Substitutions in a minibinder against a Tamlana TonB-dependent receptor

The target is a TonB-dependent receptor from Tamlana, possibly just one domain of it.

Target sequence: MKHFLIALSFVFTGTLFAQNSNTISGELFDAELENTPLAFAEVLIKETGEKTLTNAEGSFKLNATQNTDYTLVFSFAGYDNKEVSIKTASKGNKTLKVMLHAKTISFEDLAMALAKAENKTTTPNN

Starting minibinder: SEAIREAKREEARQELLDIVEYLIDEFGLSKDYKLRSTLTPDGNVARFFAFIPLPNGQTVIIRAVLIFDPDDDNNPDLIIRFHLKDPDEN

Modelled complex:
């Protein structure tokens, strides 16, 4: 009898309240390619360290606290990081639309950089 | 058709690999490069990436992006871009 009451109490002690009813959600696009979805990019809340990945449609969702300022960091290899500052509302959700710009260099600049790196590590004098 | 789209994606992947092999041969780069690919659920955008590590800690990133019109499987756009990633970069 006592062990059943203790077990039931443990089930009922799930009263730890998560007051977090807000979500931060949105879509991430490739700025160069007519805003095509950018899948599997990282979205990080700088203040909490919470992160997720965009899905195949470029969508993401993160849990948040209402009436709170957040800095989202969007990153993907080969694209410029982007920071977006937001403030969550007292109720409801906000859908963001964010674009990342691919980092690019010309082939000529790449070739020059590769030639310089070769000289530092492997190219003999003459 | 999907068969046409798969053939076009394979052609784009091979073009990326040809570029990678050219850079490795021309500049003596590492043959231990890594490849990644993604495809949107509607099949309209395929992305192919190659990551070639350099001795100085930088990484050469090559992106090949193949874009289909929803109404035309035979004439996708192929976009190729280069980036040189620093070791401290995310």
């Amino acid at each position: 009898m006592k062990h059943f009451l203790i077990a039931l109490s443990f089930v009922f002690t799930g009263t730890l309240f998560a007051q977090n009813s807000n979500t931060i959600s949105g879509e991430l696009f490739d700025a160069e390619l007519e805003n095509t979805p950018l899948a599997f990019a990282e979205v990080l809340i700088k203040e909490t360290g919470e992160k997720t990945l965009t899905n195949a449609e470029g969508s993401f969702k993160l849990n948040a606290t209402q009436n709170t300022d957040y800095t989202l960091v969007f990153s993907f290899a080969g694209y410029d990081n982007k920071e977006v500052s937001i403030k969550t509302a007292s109720k409801g959700n906000k859908t963001l639309k964010v674009m990342l710009h691919a980092k690019t260099i010309s082939f000529e600049d790449l070739a020059m950089a590769l030639a310089k790196a070769e000289n530092k590590t492997t190219t003999p004098n003459n | 058709s999907e068969a046409i789209r798969e053939a076009k994606r394979e052609e784009a992947r091979q073009e990326l690999l040809d570029i990678v092999e050219y850079l490795i041969d021309e500049f003596g780069l590492s043959k231990d490069y890594k490849l990644r690919s993604t495809l949107t659920p509607d099949g309209n955008v395929a992305r192919f990436f190659a990551f070639i590590p350099l001795p100085n800690g930088q990484t050469v990133i090559i992106r090949a992006v193949l874009i289909f019109d929803p109404d035309d499987d035979n004439n996708p756009d192929l976009i190729i871009r280069f980036h040189l990633k620093d070791p401290d970069e995310n």

Every structure and outcome here comes from computational prediction, with nothing measured in an assay.

1. The first round tries V60L, which is predicted to weaken binding greatly. V60, on the binder's third strand, rests against target L110, whereas the leucine variant has no reliable bound arrangement. The site may lack room for a longer side chain, and the starting sequence remains the working design.

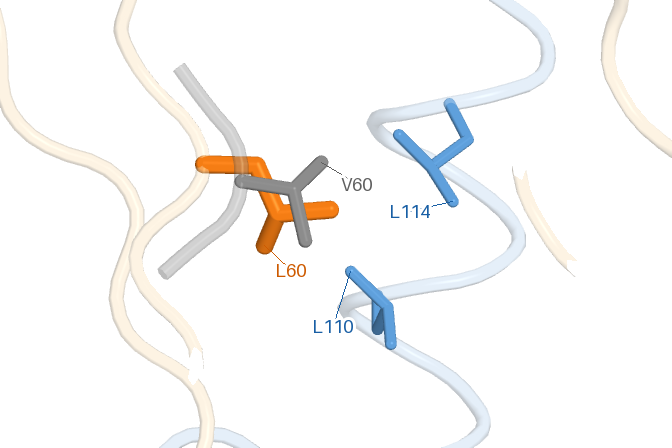
V60L near target L110 and L114, with the old side chain in gray, the new one in orange and target residues in blue. Each close-up shows one of several predicted models, with close polar atoms joined by dashes; only those that persist from model to model count as bonds in the text.

2. L84Q also brings a large predicted loss of binding and is dropped. L84, on the fourth strand, only grazes target I105 and A113, yet with glutamine the complex cannot be modelled confidently. A polar amide may be unwelcome in these nonpolar surroundings.

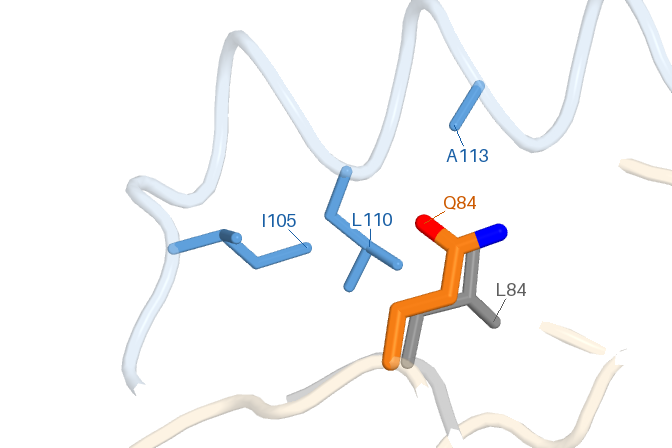
L84Q with target I105, L110 and A113.

3. F82V leaves predicted binding about the same. Both residues, on the fourth strand, form a backbone-to-backbone hydrogen bond with target I105 and lie against F107 and L110, and valine also packs against I105. The aromatic ring seems dispensable here, but with no gain, F82 stays.

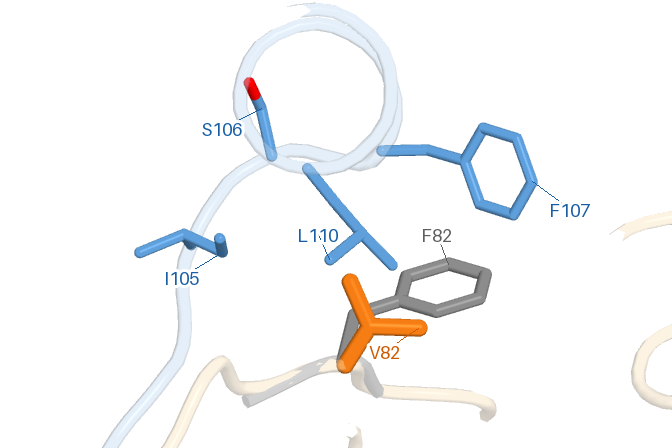
F82V beside target I105, F107 and L110.

4. R81K is predicted to weaken binding. Lysine keeps this fourth-strand position in contact with target T104 but loses the salt bridge to E32. Positive charge alone is apparently insufficient, perhaps because the bridge needs arginine's reach and broad guanidinium group, so R81 is retained.

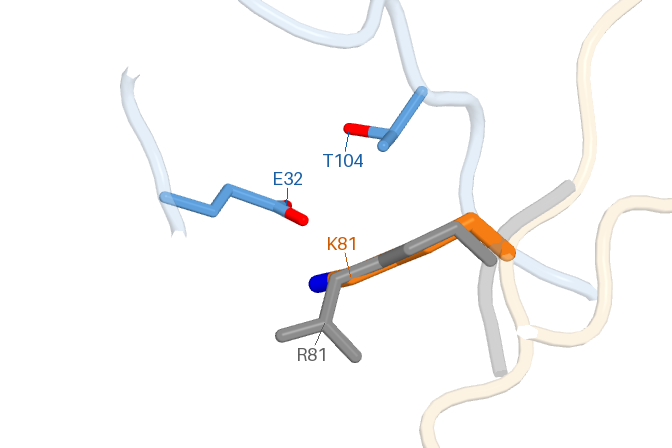
R81K with target E32 and T104.

5. With H83F, predicted binding weakens. Histidine on the fourth strand meets target G78 and K103, and phenylalanine adds A102 and T104. Elsewhere, however, binder F51, R63 and I67 lose their packing against target A77, Y79 and L33, respectively. The larger ring may gain local contact at the expense of the wider fit, and it is discarded.

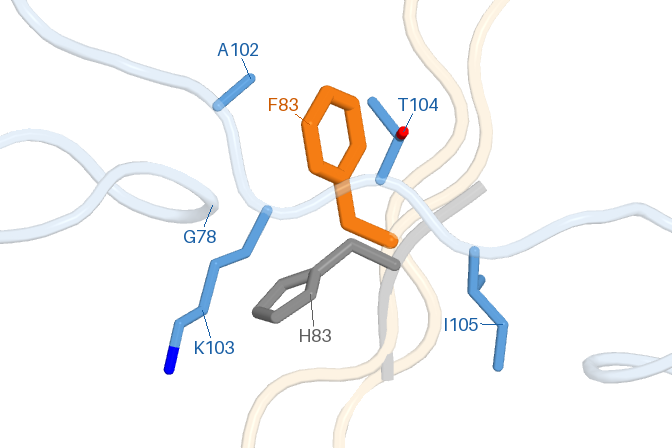
H83F among target G78, A102, K103 and T104.

6. T38S is predicted to strengthen binding and enters the working design. Threonine and serine both sit on the first strand against target F40, so the contacts do not explain the gain. Removing a methyl group might let the strand settle more comfortably against the ring.

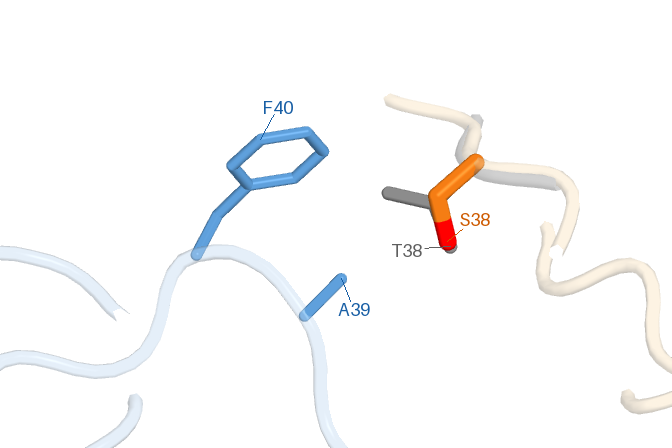
T38S next to target A39 and F40.

7. N90M weakens binding in the prediction, so asparagine stays. The binder's last residue trades contact with target N81 for contact with S75. Both partners are polar and may suit an amide better than a hydrophobic chain.

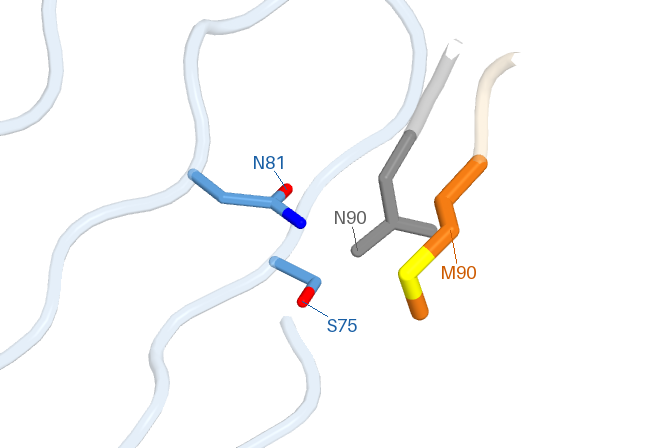
N90M with target S75 and N81.

8. The next round, L39R, is predicted to weaken binding and is set aside. L39, on the first strand, just brushes target A56, and arginine finds no lasting partner on the target. So little contact explains little, though leucine may help support the binder's own structure.

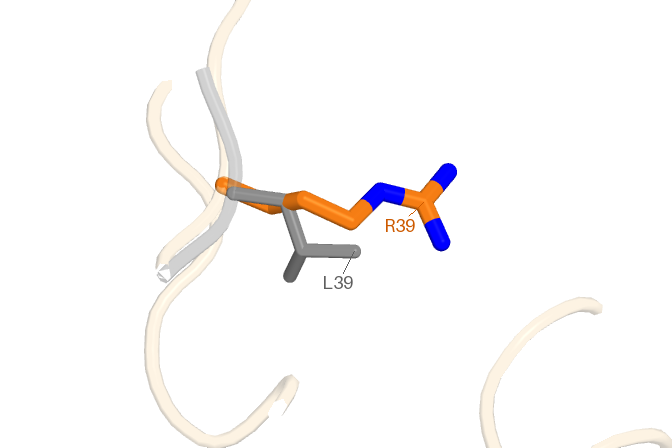
L39R, with no target residue close enough to be drawn.

9. For L23M, the prediction is weaker binding. L23, in the first helix, lies against target F107. Methionine keeps that contact and reaches L110, but binder F27 loses touch with target A115. The longer chain may nudge the helix out of place, and leucine is kept.

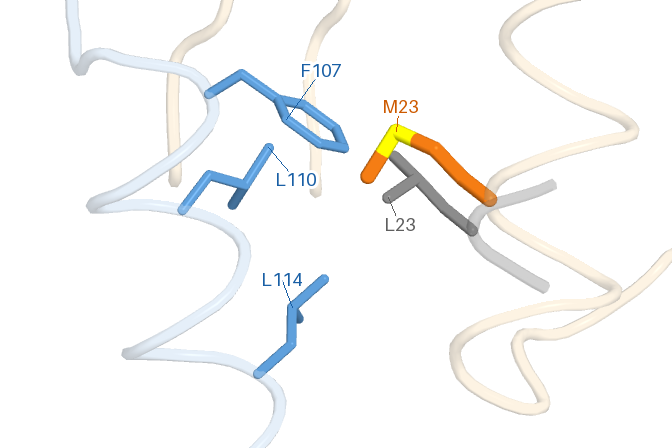
L23M near target F107, L110 and L114.

10. F49R is predicted to strengthen binding and is carried forward with T38S. On the second strand, arginine preserves phenylalanine's packing against target F76 and adds a hydrogen bond to the backbone of A77. Binder R47 also gains a hydrogen bond to target Y79. Arginine likely fits because its long stem can cover a ring while its tip donates hydrogen bonds.

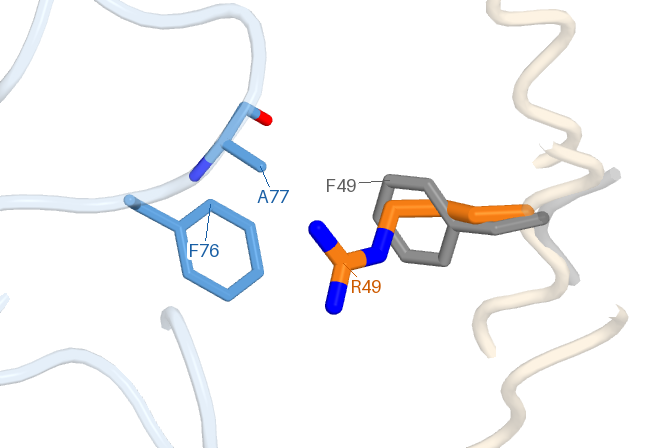
F49R beside target F76 and A77.

11. E89W is predicted to weaken binding sharply and is not kept. E89, in the binder's tail, packs against target K103 and forms a salt bridge with it, while tryptophan makes no stable contact. Binder R63 also loses a hydrogen bond to target Y79, and binder N90 leaves target N81. The charge pair probably anchors the tail.

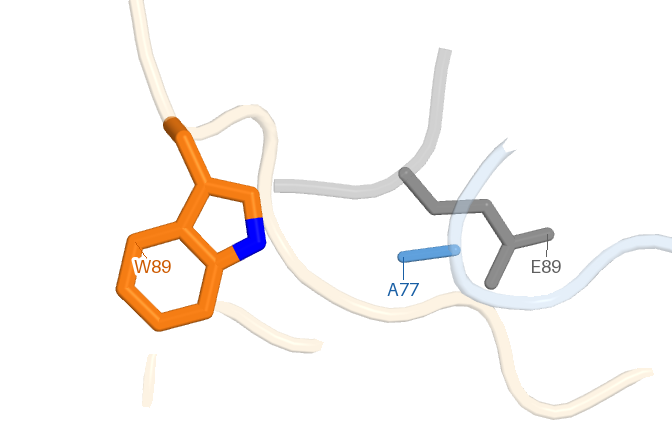
E89W near target A77, with the old binder overlaid on the new pose.

12. F82L causes a large drop in predicted binding, and F82 stays. Leucine retains the backbone hydrogen bond to target I105 and the packing against F107 and L110. Elsewhere, binder R47 and R63 gain hydrogen bonds to the target backbone, while the R63 bond to target Y79 disappears, as do the contacts of binder F51 with target A77 and binder N90 with target N81. Since valine was tolerated, albeit in an earlier working design, losing the ring is not enough to explain this. Leucine's shape may shift the wider interface.

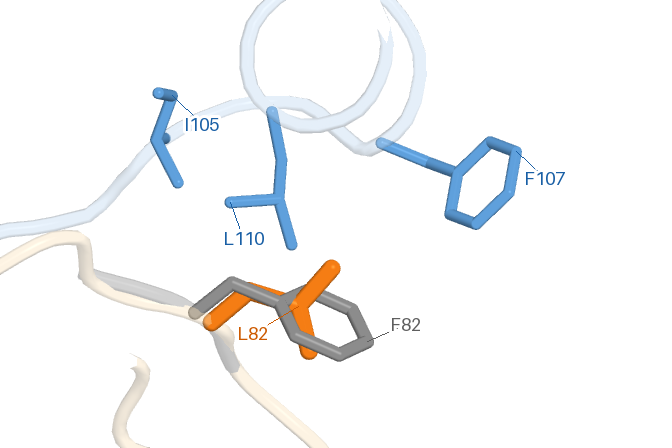
F82L with target I105, F107 and L110.

13. R49Y is predicted to weaken binding, leaving arginine in place. Tyrosine still covers target F76, but hydrogen-bonds to Y79 instead of the A77 backbone. Arginine has now outperformed both aromatic residues here, which suggests that this particular backbone bond matters.

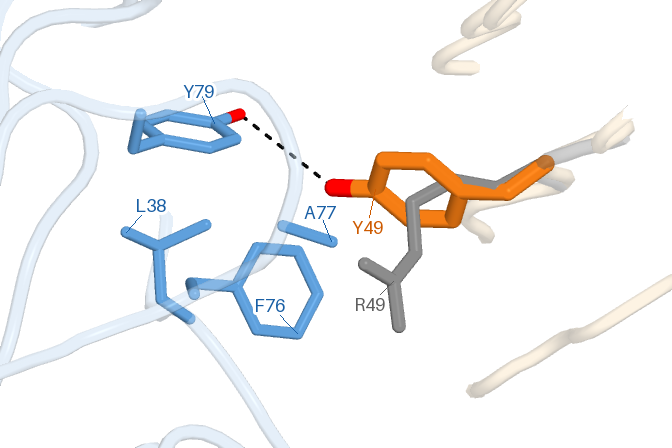
R49Y among target L38, F76, A77 and Y79.

14. Stronger binding is predicted for R63E, which joins the working design. R63, on the third strand, has salt bridges to target D30 and E32 at this stage. Glutamate gives these up but still packs against Y79 and hydrogen-bonds to it. Binder R81 now bridges to target D30 and touches L33, and binder R47 reaches target F76, although contacts with target T36 and that of binder F51 with A77 are lost. An acid among the binder's arginines may ease their mutual repulsion and position them better.

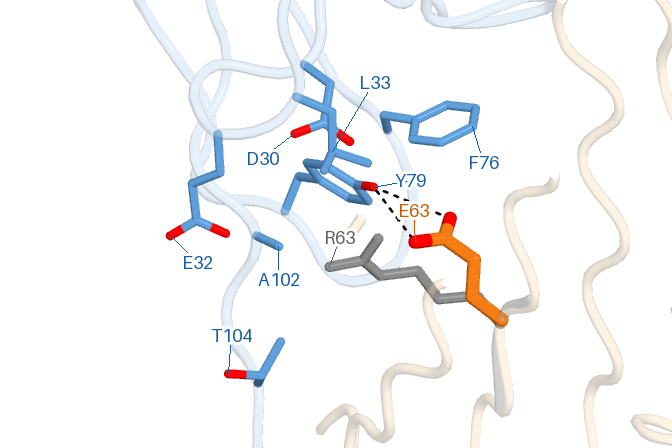
R63E with target D30, E32, L33, F76 and Y79.

15. I61P is predicted to weaken binding severely and is rejected. I61, on the third strand, packs against target A77, and the proline variant yields no dependable model of the complex. Proline lacks a backbone NH and restricts the chain's angles, so it probably disrupts the binder's sheet.

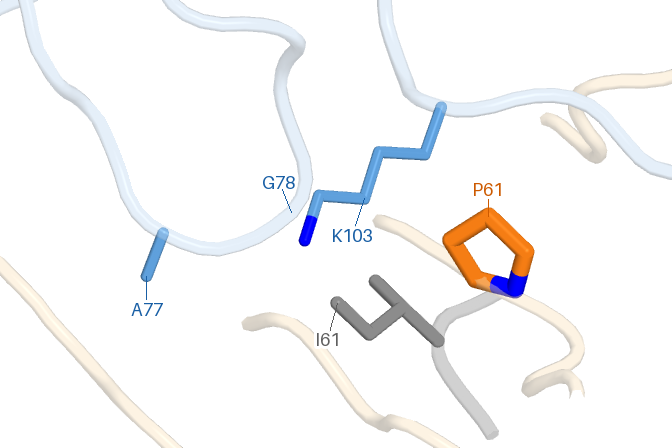
I61P near target A77, G78 and K103.

16. Predicted binding falls steeply with V60Y, so valine remains. Tyrosine touches target I105 as well as L110, but binder Y22, F27 and R81 lose contact with target F107, A115 and T104, respectively. Together with V60L, this suggests that extra bulk here pushes neighbouring parts of the interface apart.

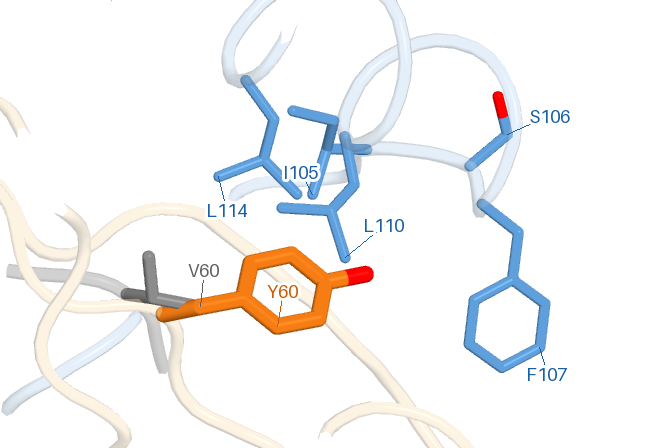
V60Y among target I105, F107, L110 and L114.

17. P41V is predicted to weaken binding greatly and is discarded. P41, in the loop after the first strand, rests against target A56 and E57, whereas valine scarcely reaches A56. Binder T40 and D42 make new contacts around target P37, A39 and F40, but binder S38 leaves F40, and binder Y22 and F27 lose target F107 and A115. The branched valine may reshape the loop and shift the binder.

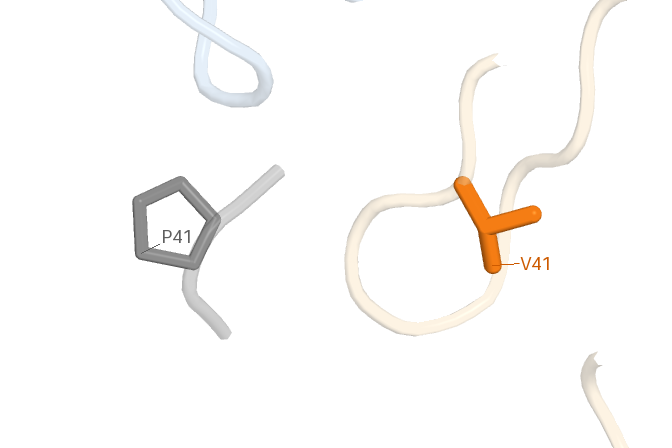
P41V, with the old binder overlaid on the new pose and no target residue close enough to be drawn.

18. P41R makes no real difference to predicted binding. Proline's packing against target A56 and E57 gives way to a hydrogen bond from the binder's backbone to E57, which may compensate. Proline thus appears replaceable if the loop stays engaged, but the working design keeps it.

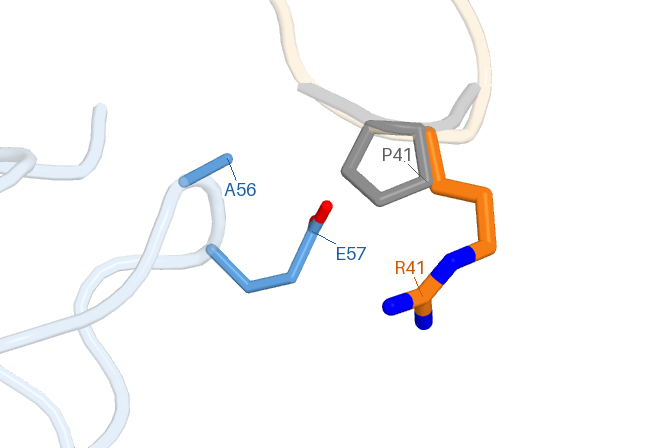
P41R beside target A56 and E57.

19. With I67R, predicted binding is essentially unchanged, and isoleucine stays. Arginine maintains this third-strand position's packing against target L33, adding contact with T36 and a hydrogen bond to the E34 backbone. The cost of ordering a flexible, charged side chain may offset these additions.

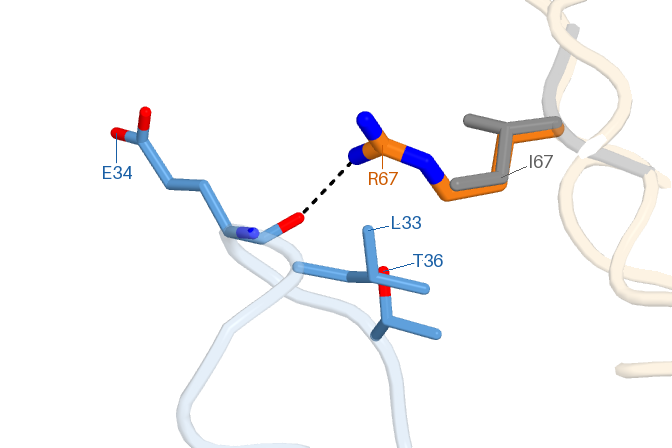
I67R with target L33, E34 and T36.

The best design carries T38S, F49R and R63E. It has a confidently modelled interface and is predicted to bind far more strongly than the starting minibinder.

Final sequence: SEAIREAKREEARQELLDIVEYLIDEFGLSKDYKLRSSLTPDGNVARFRAFIPLPNGQTVIIEAVLIFDPDDDNNPDLIIRFHLKDPDEN

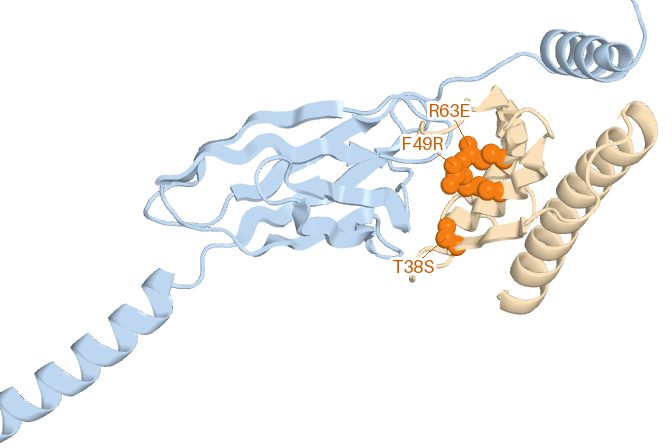
The final complex, with the target in pale blue, the binder in pale orange and the side chains that differ from the start as orange spheres.

For this target, the predictions favor a close hydrophobic fit against the helix bearing F107, L110 and L114. Binder Y22, L23, F27, L29, L54, V60 and F82 supply it, with the backbone of F82 pairing with target I105. Position 60 does best with a compact valine, 23 and 84 with leucine, and 82 with phenylalanine or possibly valine, but not leucine.

Across the binder's sheet, they favor R47 and R81 facing target D30 and E32, glutamate at 63 against target Y79, and arginine at 49 to cover target F76 and bond to the A77 backbone. Binder V65, I67 and I79 surround target L33. Elsewhere, the preferred residues are a small serine at 38, leucine at 39, proline or arginine at 41, histidine at 83, glutamate at 89 opposite target K103, and asparagine at 90.

The predictions argue against bulk at 60, proline at 61, valine at 41, a polar residue at 84, and giving up the salt bridges at 81 or 89. They also discourage chasing extra contacts at one position when the rest of the interface loosens as a result.